Student: The target is a beta/gamma crystallin family protein from Phocaeicola.

Target sequence: MKNLASFLLSVMLICFSACSNNDDLVEVRQQVTPLKNLVRSTTFNYQGKNYTSEFNYTNDSSIVYIDKEVQKTAEKLDQNPILVTFFNAGIITYYDNESEFDKTLNINTKATRASRLAAEATFYKDTNYNGAELKIGAGNYPDLNSYSFDNCISSFKASTTNPGFPTSPVAVRLYADKNYGGRMYSFLIIDGPGWNNTYTKNVPNLGDYNLNDNVSSIKIGY

Starting binder: MEKFELFIRMPESSPSIQKQVQEQIIELFRRQPPKYKRRRVAVIVKNENGEEIVLWASVRVREIKE

Backbone model:
């Protein structure tokens, strides 16, 4: 490469592909018949409040809630293109975005604990695995300032005994901005296995990816 | 009566995990069928070690006319 513009474009394409359909995704097709004749009331949670209303279906199979507050809230949520729907144990919870979901999940659920047991990483302030360390498991880390590690990571080692091979490898996702914003690079934990069925990903110099001292949030998982 | 076709895009994973994701999303949309919108859905599934993990799916919905 003879110029910086060509190099930066190549890096952007890699990051864009890693965020898009090139994340080892599968797509399955299913059919659903709505429970229109059996269930005439629904409840969803939003911002810690339960919204419960009876509803009707229109001719085009959309839902219209009888309770005006619920209807107004549902219309607002429906217009949010980055809405997160969390469905667990028959309970529907809406979050305005992924950051709001991650904050709540990190505080109130064991789901990220299960992911932590599957993978871990050690991040280092200096290259070649030197300097101060941050050791964390699988999970979502929206602000590395909480660990005094914002914009200072230069190398890392990651490992898993449950890599999601062959279909959906566990990855370390490094984000330039807080709350999973900005440029992202995904490092698959697929090197190995070692003699103990441990897979690794070791990056001695994040400068090789133009990420040195430029990571503010992290996701480790699928 | 209309039916909805769901296109569920999720990370590659074991058949057991894929089945759990599909079952949760089917149940969600039986209760609240979205109308021709892409939805980001998070569900909890059990991995091979019996531990609960969060999985993300993207769901597109198409109405099927009969």
């Amino acid at each position: 490469m003879k110029n910086l513009a060509s190099f930066l474009l190549s890096v952007m394409l890699i990051c864009f592909s890693a965020c898009s359909n090139n994340d080892d995704l599968v797509e399955v097709r299913q059919q659903v018949t709505p429970l229109k004749n059996l269930v005439r009331s629904t409840t969803f949670n939003y911002q810690g409040k339960n919204y419960t209303s009876e509803f009707n279906y229109t001719n085009d199979s959309s839902i219209v809630y009888i309770d005006k507050e619920v209807q107004k809230t549902a219309e607002k949520l429906d217009q949010n293109p980055i809405l997160v729907t969390f469905f667990n144990a028959g309970i529907i919870t809406y979050y305005d975005n992924e950051s709001e979901f991650d904050k709540t999940l990190n505080i109130n659920t064991k789901a990220t604990r299960a992911s932590r047991l599957a993978a871990e990483a050690t991040f280092y302030k200096d290259t070649n695995y030197n300097g101060a360390e941050l050791k964390i498991g699988a999970g979502n880390y929206p602000d590395l300032n909480s660990y005094s590690f914002d914009n200072c990571i230069s190398s890392f080692k990651a490992s898993t005994t449950n890599p999601g091979f062959p279909t959906s490898p566990v990855a370390v996702r490094l984000y330039a901005d807080k709350n999973y914003g900005g440029r992202m690079y995904s490092f698959l934990i697929i090197d190995g296995p070692g003699w103990n069925n441990t897979y690794t990903k070791n990056v001695p110099n994040l400068g090789d990816y133009n990420l040195n001292d430029n990571v503010s949030s992290i996701k480790i998982g699928y | 009566m209309e039916k909805f076709e769901l296109f569920i895009r999720m990370p590659e994973s074991s058949p057991s995990i894929q089945k759990q994701v599909q079952e949760q999303i089917i149940e969600l949309f039986r209760r609240q069928p979205p109308k021709y919108k892409r939805r980001r859905v998070a569900v909890i599934v059990k991995n091979e070690n019996g531990e609960e993990i969060v999985l993300w799916a993207s769901v597109r919905v198409r109405e099927i006319k009969e």

All structures and binding outcomes here are computed predictions, not assay measurements.

Would Ser58→Asp be expected to raise or lower predicted binding?

Tutor: Raise it, most likely, so this becomes the parent. The binder's Ser58 has no steady target contact, and Asp only grazes the target's Met184. Binder Arg9, however, trades its salt bridge with target Glu27 for one with Asp23, and hydrogen-bonds to the Met184 backbone despite nearing the like-charged Arg183. The benefit may therefore be indirect.

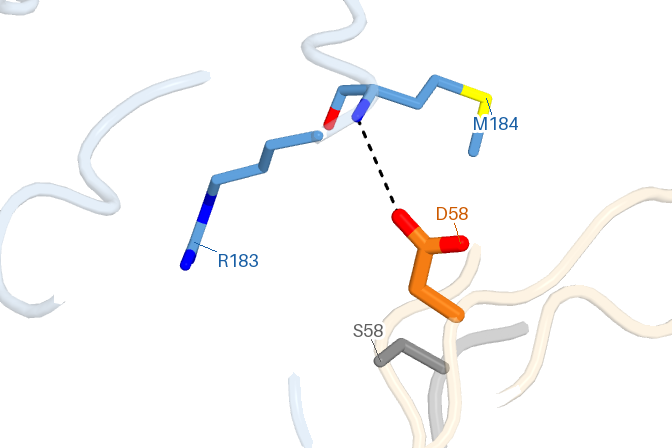
Ser58→Asp near target Arg183 and Met184, with the old side chain gray, the new one orange and target residues blue. Each close-up shows one of several predicted models, with close polar atoms joined by dashes; a bond that most other predictions lack is treated as absent in the text.

Student: Is Val54→Thr tolerated without loss of predicted affinity?

Tutor: No, predicted affinity falls sharply, and the parent stays. Both side chains rest against the target's Phe101, but the pose shifts. Thr is nearly the same shape as Val, so the likely cost is a hydroxyl placed against a hydrophobic surface.

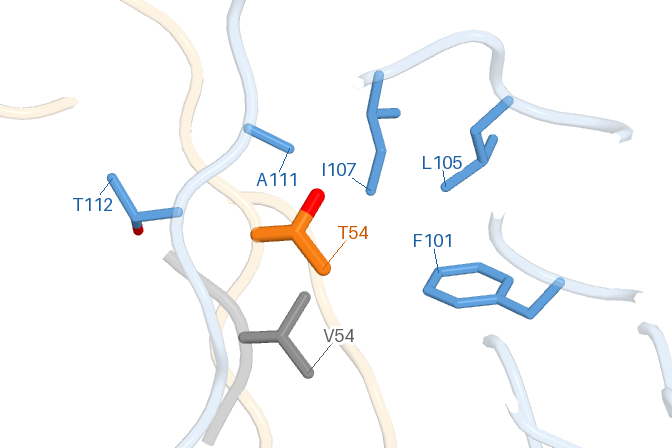
Val54→Thr with target Phe101, Leu105 and Ala111.

Student: Tell me if Arg9→Lys is expected to compromise binding.

Tutor: Yes, predicted binding is weaker, so Arg stays. On the binder's first strand, Arg9 reaches the target's Asp23, Leu25, Glu27 and Met184. Lys keeps only the packing against Leu25, and the pose moves. Charge alone seems insufficient, perhaps because Arg's broad guanidinium group can engage several partners at once.

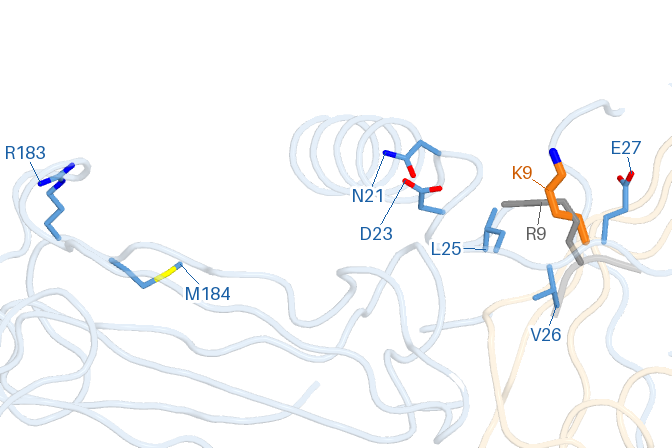
Arg9→Lys with target Asp23, Leu25, Glu27 and Met184.

Student: Could Glu2→Lys + Arg9→Lys + Gln32→Tyr boost predicted binding?

Tutor: No, it is predicted to reduce binding, and the parent stands. Binder position 2 loses its salt bridge to target Lys36 and meets Asp60 instead. Lys9 again lacks Arg's polar contacts. Binder Tyr32 hydrogen-bonds to target Thr42, where Gln bonded to Tyr65 and Tyr94. Arg9→Lys is unfavorable alone, so the other two cannot be judged separately.

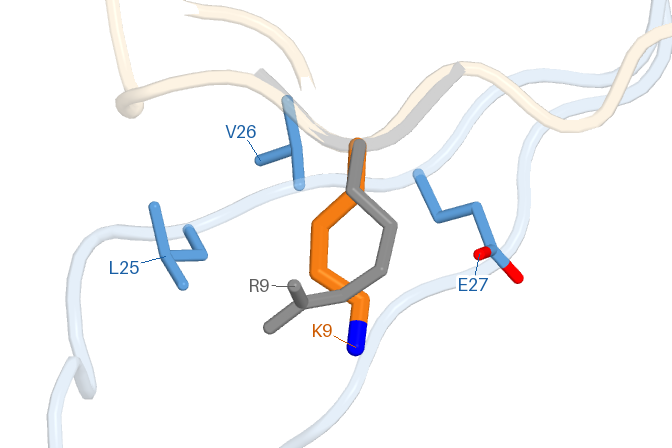
Arg9→Lys beside target Leu25, Val26 and Glu27, with the parent overlaid on the new pose.

Student: Would Ser14→Ile + Glu27→Asp + Arg39→Tyr raise or lower predicted binding?

Tutor: Lower it greatly, most likely. No reliable bound arrangement emerges, so all three are dropped. In the parent, Ser14 makes a backbone hydrogen bond with target Pro166, helical Glu27 leans on target Phe87, and Arg39 pairs with target Asp78. Losing that charge pair or shortening the helix side chain could matter, but neither is tested alone.

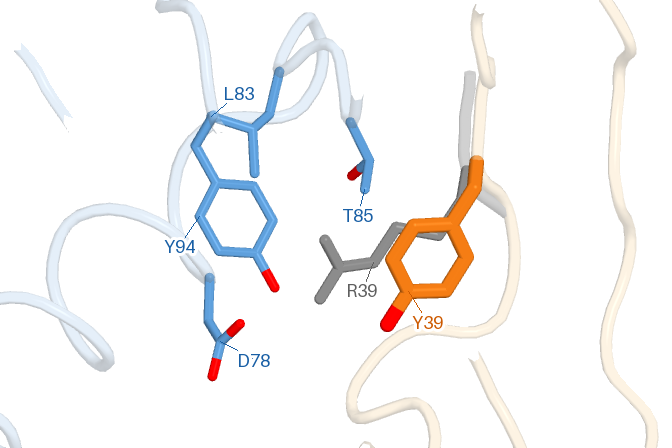
Arg39→Tyr on the parent's pose, near target Asp78, Leu83, Thr85 and Tyr94.

Student: Is Phe7→Thr + Tyr36→Lys + Trp56→Leu tolerated?

Tutor: Yes, and predicted affinity even improves, making this the parent. Binder Thr7 keeps Phe's contact with target Glu27 but not Arg29. Loop residue Lys36 gives up Tyr's contacts with target Asp78 through Pro81. Leu56 touches only Glu98, whereas Trp also reached Val84, Phe101 and Met184.

Those losses don't explain a gain. Elsewhere, binder Arg9 regains its salt bridge to target Glu27, and binder Ala42 packs against Phe86. Removing bulky rings may let the binder settle better, though no single substitution can take the credit.

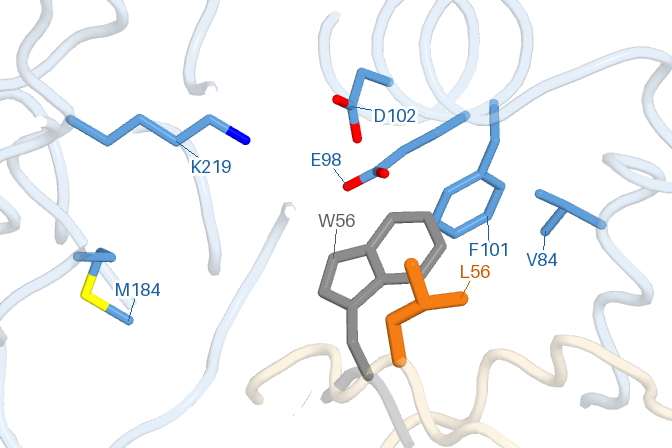
Trp56→Leu with target Val84, Glu98, Phe101 and Met184.

Student: Does Thr7→Ile compromise modelled binding?

Tutor: No, predicted binding is about level, so the parent keeps Thr. Ile adds contact with target Arg29 alongside Glu27, while the pose shifts and binder Ile8 and Gln22 lose contacts with target Val28 and Gln30. Both side chains are beta-branched and suit a strand, and extra hydrophobicity seems to offer little beside these charged neighbors.

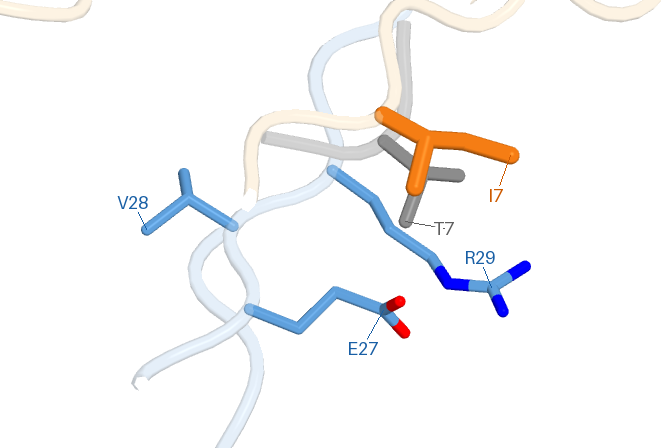
Thr7→Ile beside target Glu27, Val28 and Arg29, with the parent overlaid on the new pose.

Student: Could Ala42→Ser strengthen predicted binding?

Tutor: No, it is expected to weaken binding severely, with no dependable pose, so Ala stays. On the binder's second strand, Ala42 forms backbone hydrogen bonds with target Thr85 and Phe87, and its methyl sits against Phe86 and Phe101. A hydroxyl there would probably shed water without finding a new partner.

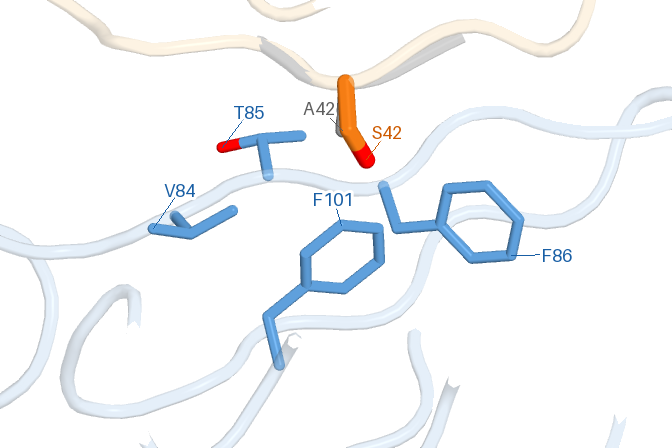
Ala42→Ser on the parent's pose, with target Thr85, Phe86 and Phe101.

Student: Should Leu6→Gln raise or lower computed binding?

Tutor: Raise it, most likely, and it is carried forward. Binder Gln6 preserves Leu's backbone pairing with target Gln30 and its packing against Val32, while adding a side-chain hydrogen bond to Gln30. An amide plausibly suits this mixed polar and nonpolar spot, although the pose also shifts and other contacts change.

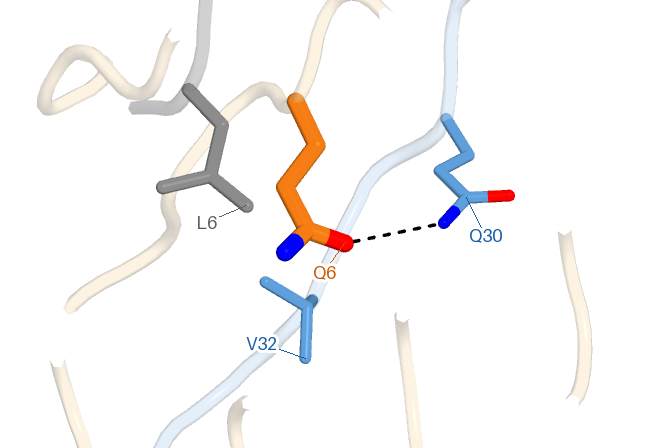
Leu6→Gln with target Gln30 and Val32.

Student: Is Ala42→Val tolerated without loss of modelled affinity?

Tutor: No, the predicted loss is large, and no convincing complex forms, so the parent is unchanged. Val is nonpolar, but its branches probably crowd target Phe86 and Phe101 and disturb the strand pairing. Together with the Ser result, this suggests a site that is both tight and hydrophobic.

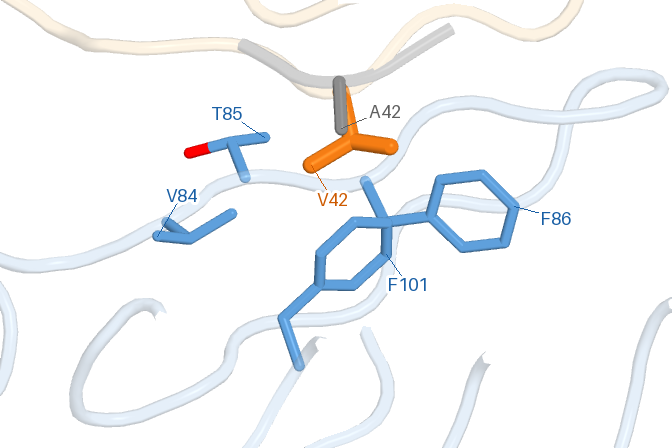
Ala42→Val on the parent's pose, with target Val84, Phe86 and Phe101.

Student: Tell me whether Phe4→Pro + Gln24→Glu + Arg40→Ser is expected to compromise binding.

Tutor: Yes, badly in the prediction, and none is kept. The binder adopts a different pose. Its Phe4 pairs by backbone with target Val32 and packs against Pro34 and Ser61, whereas Pro has no lasting contact. Binder Glu24 leaves target Phe87 for the target's own Arg40. Binder Ser40 exchanges Arg's bonds to Thr85 and Glu98 for bonds to Tyr94 and Tyr209. Proline lacks the backbone NH used in strand pairing, making it a suspect, but its effect isn't isolated.

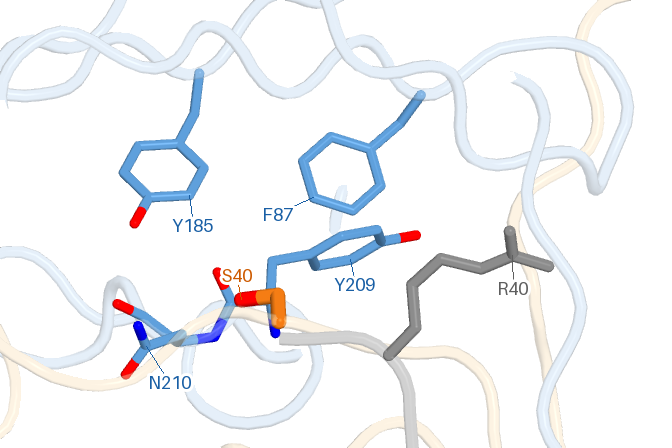
Arg40→Ser near target Phe87, Tyr185 and Tyr209, with the parent overlaid on the new pose.

Student: Could Ala42→Trp + Val54→Ala + Val59→Leu boost computed binding?

Tutor: No, predicted binding falls greatly, leaving no trustworthy pose, and the parent remains. Trp is probably too large for Ala42's place against target Phe86 and Phe101. Ala54 would offer less surface than Val to target Phe101, Leu105 and Ala111. Binder Val59 has no steady target contact to lose. Trp alone might account for the result, but that is an inference.

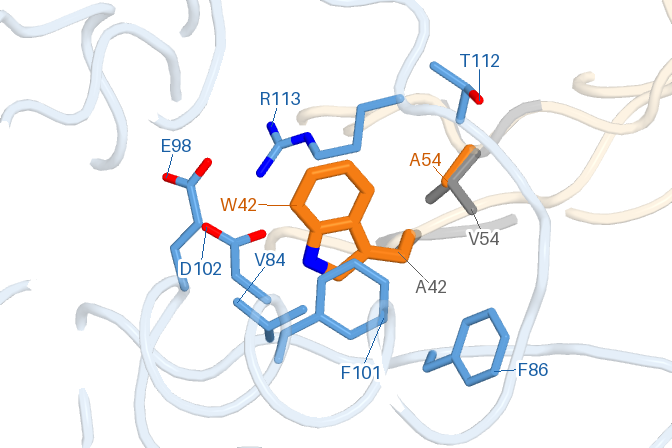
Ala42→Trp and Val54→Ala on the parent's pose, with target Val84, Phe86 and Phe101.

Student: Would Met1→Gln raise or lower predicted binding?

Tutor: Lower it sharply, most likely, as the model finds no secure placement. Met stays. At the binder's N-terminus it simply lies against target Thr33, a modest contact that doesn't explain so large an effect.

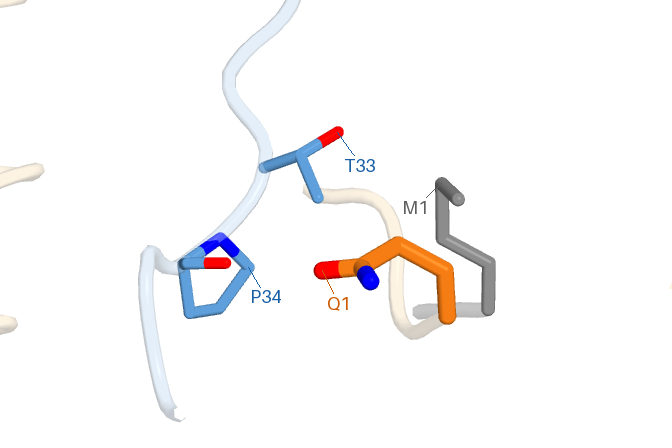
Met1→Gln on the parent's pose, beside target Thr33 and Pro34.

Student: Is the binder's Arg40→Leu tolerated?

Tutor: Yes, with predicted affinity about unchanged, so the parent keeps Arg. The pose shifts and the salt bridge to target Glu98 disappears, but the backbone hydrogen bond to Thr85 survives. Strand pairing seems to matter more here than charge.

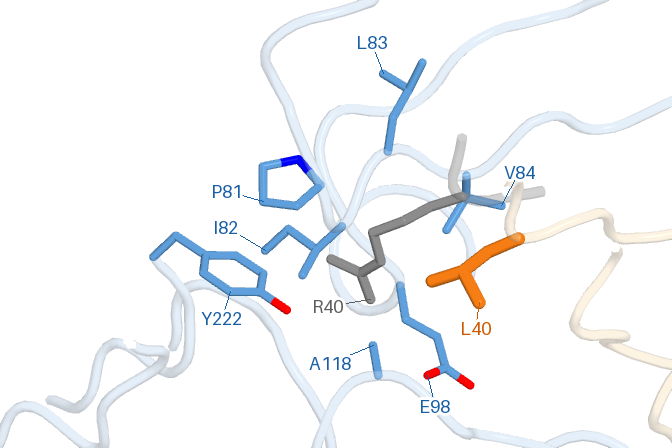
Arg40→Leu with target Leu83, Val84 and Glu98.

Student: Does Gln22→Leu + Ile44→Val + Val54→Glu compromise modelled binding?

Tutor: Yes, predicted binding drops steeply, with no credible pose, and the set is discarded. Leu cannot make the side-chain hydrogen bond from the binder's helical Gln22 to target Gln30. Val44 would have less reach than Ile toward target Phe86 and Asn88. Glu54 would put a charge against target Phe101 and Leu105, which fits the concern raised by Thr, though all three may contribute.

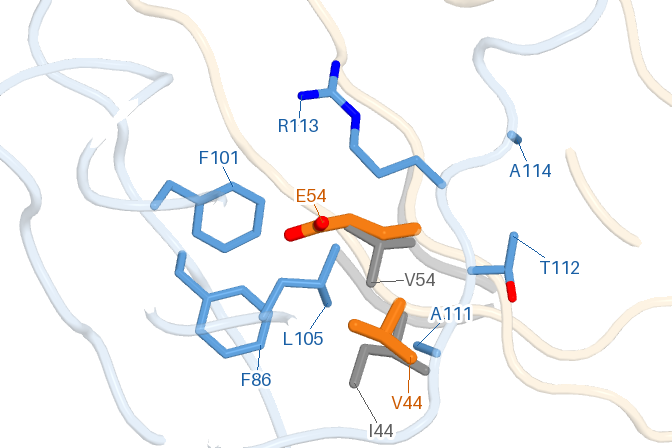
Val54→Glu and Ile44→Val on the parent's pose, with target Phe86, Phe101 and Leu105.

Student: Which design is best overall?

Tutor: The one carrying Leu6→Gln + Phe7→Thr + Tyr36→Lys + Trp56→Leu + Ser58→Asp. It is predicted to bind far better than the starting design, with a confidently modelled interface.

Its sequence: MEKFEQTIRMPESSPSIQKQVQEQIIELFRRQPPKKKRRRVAVIVKNENGEEIVLLADVRVREIKE

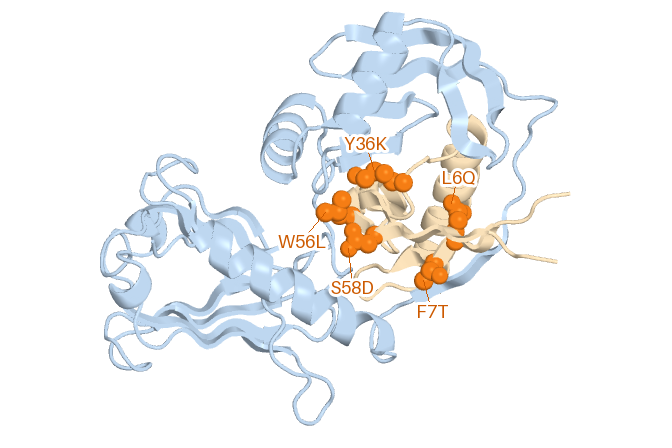
The final complex, with the target pale blue, the binder pale orange and side chains that differ from the start as orange spheres.

Student: What does this target want from a binder?

Tutor: The predictions favor backbone pairing along two stretches. Binder residues 4, 6, 8 and 10 run beside target Val26 through Val32, and binder residues 40 and 42 pair with target Thr85 and Phe87. The binder's helix adds packing, including Leu28 against target Phe87 and Ile92.

The clearest side-chain preferences lie near target Phe86 and Phe101: a small, nonpolar Ala at binder position 42 and hydrophobic Val at 54, with Ile44 packing alongside. On the first strand, the predictions favor Gln6 for hydrogen bonding and Arg over Lys at 9. Met1 is worth keeping, although the reason is unclear. Position 7 accepts Thr or Ile, and position 40 accepts Arg or Leu.

They also favor Asp58 and, as a set, Thr7, Lys36 and Leu56 over the original aromatics, so more contact is not always better. They argue against added bulk or polarity at 42, polar side chains at 54 and, more tentatively, proline in the pairing strand.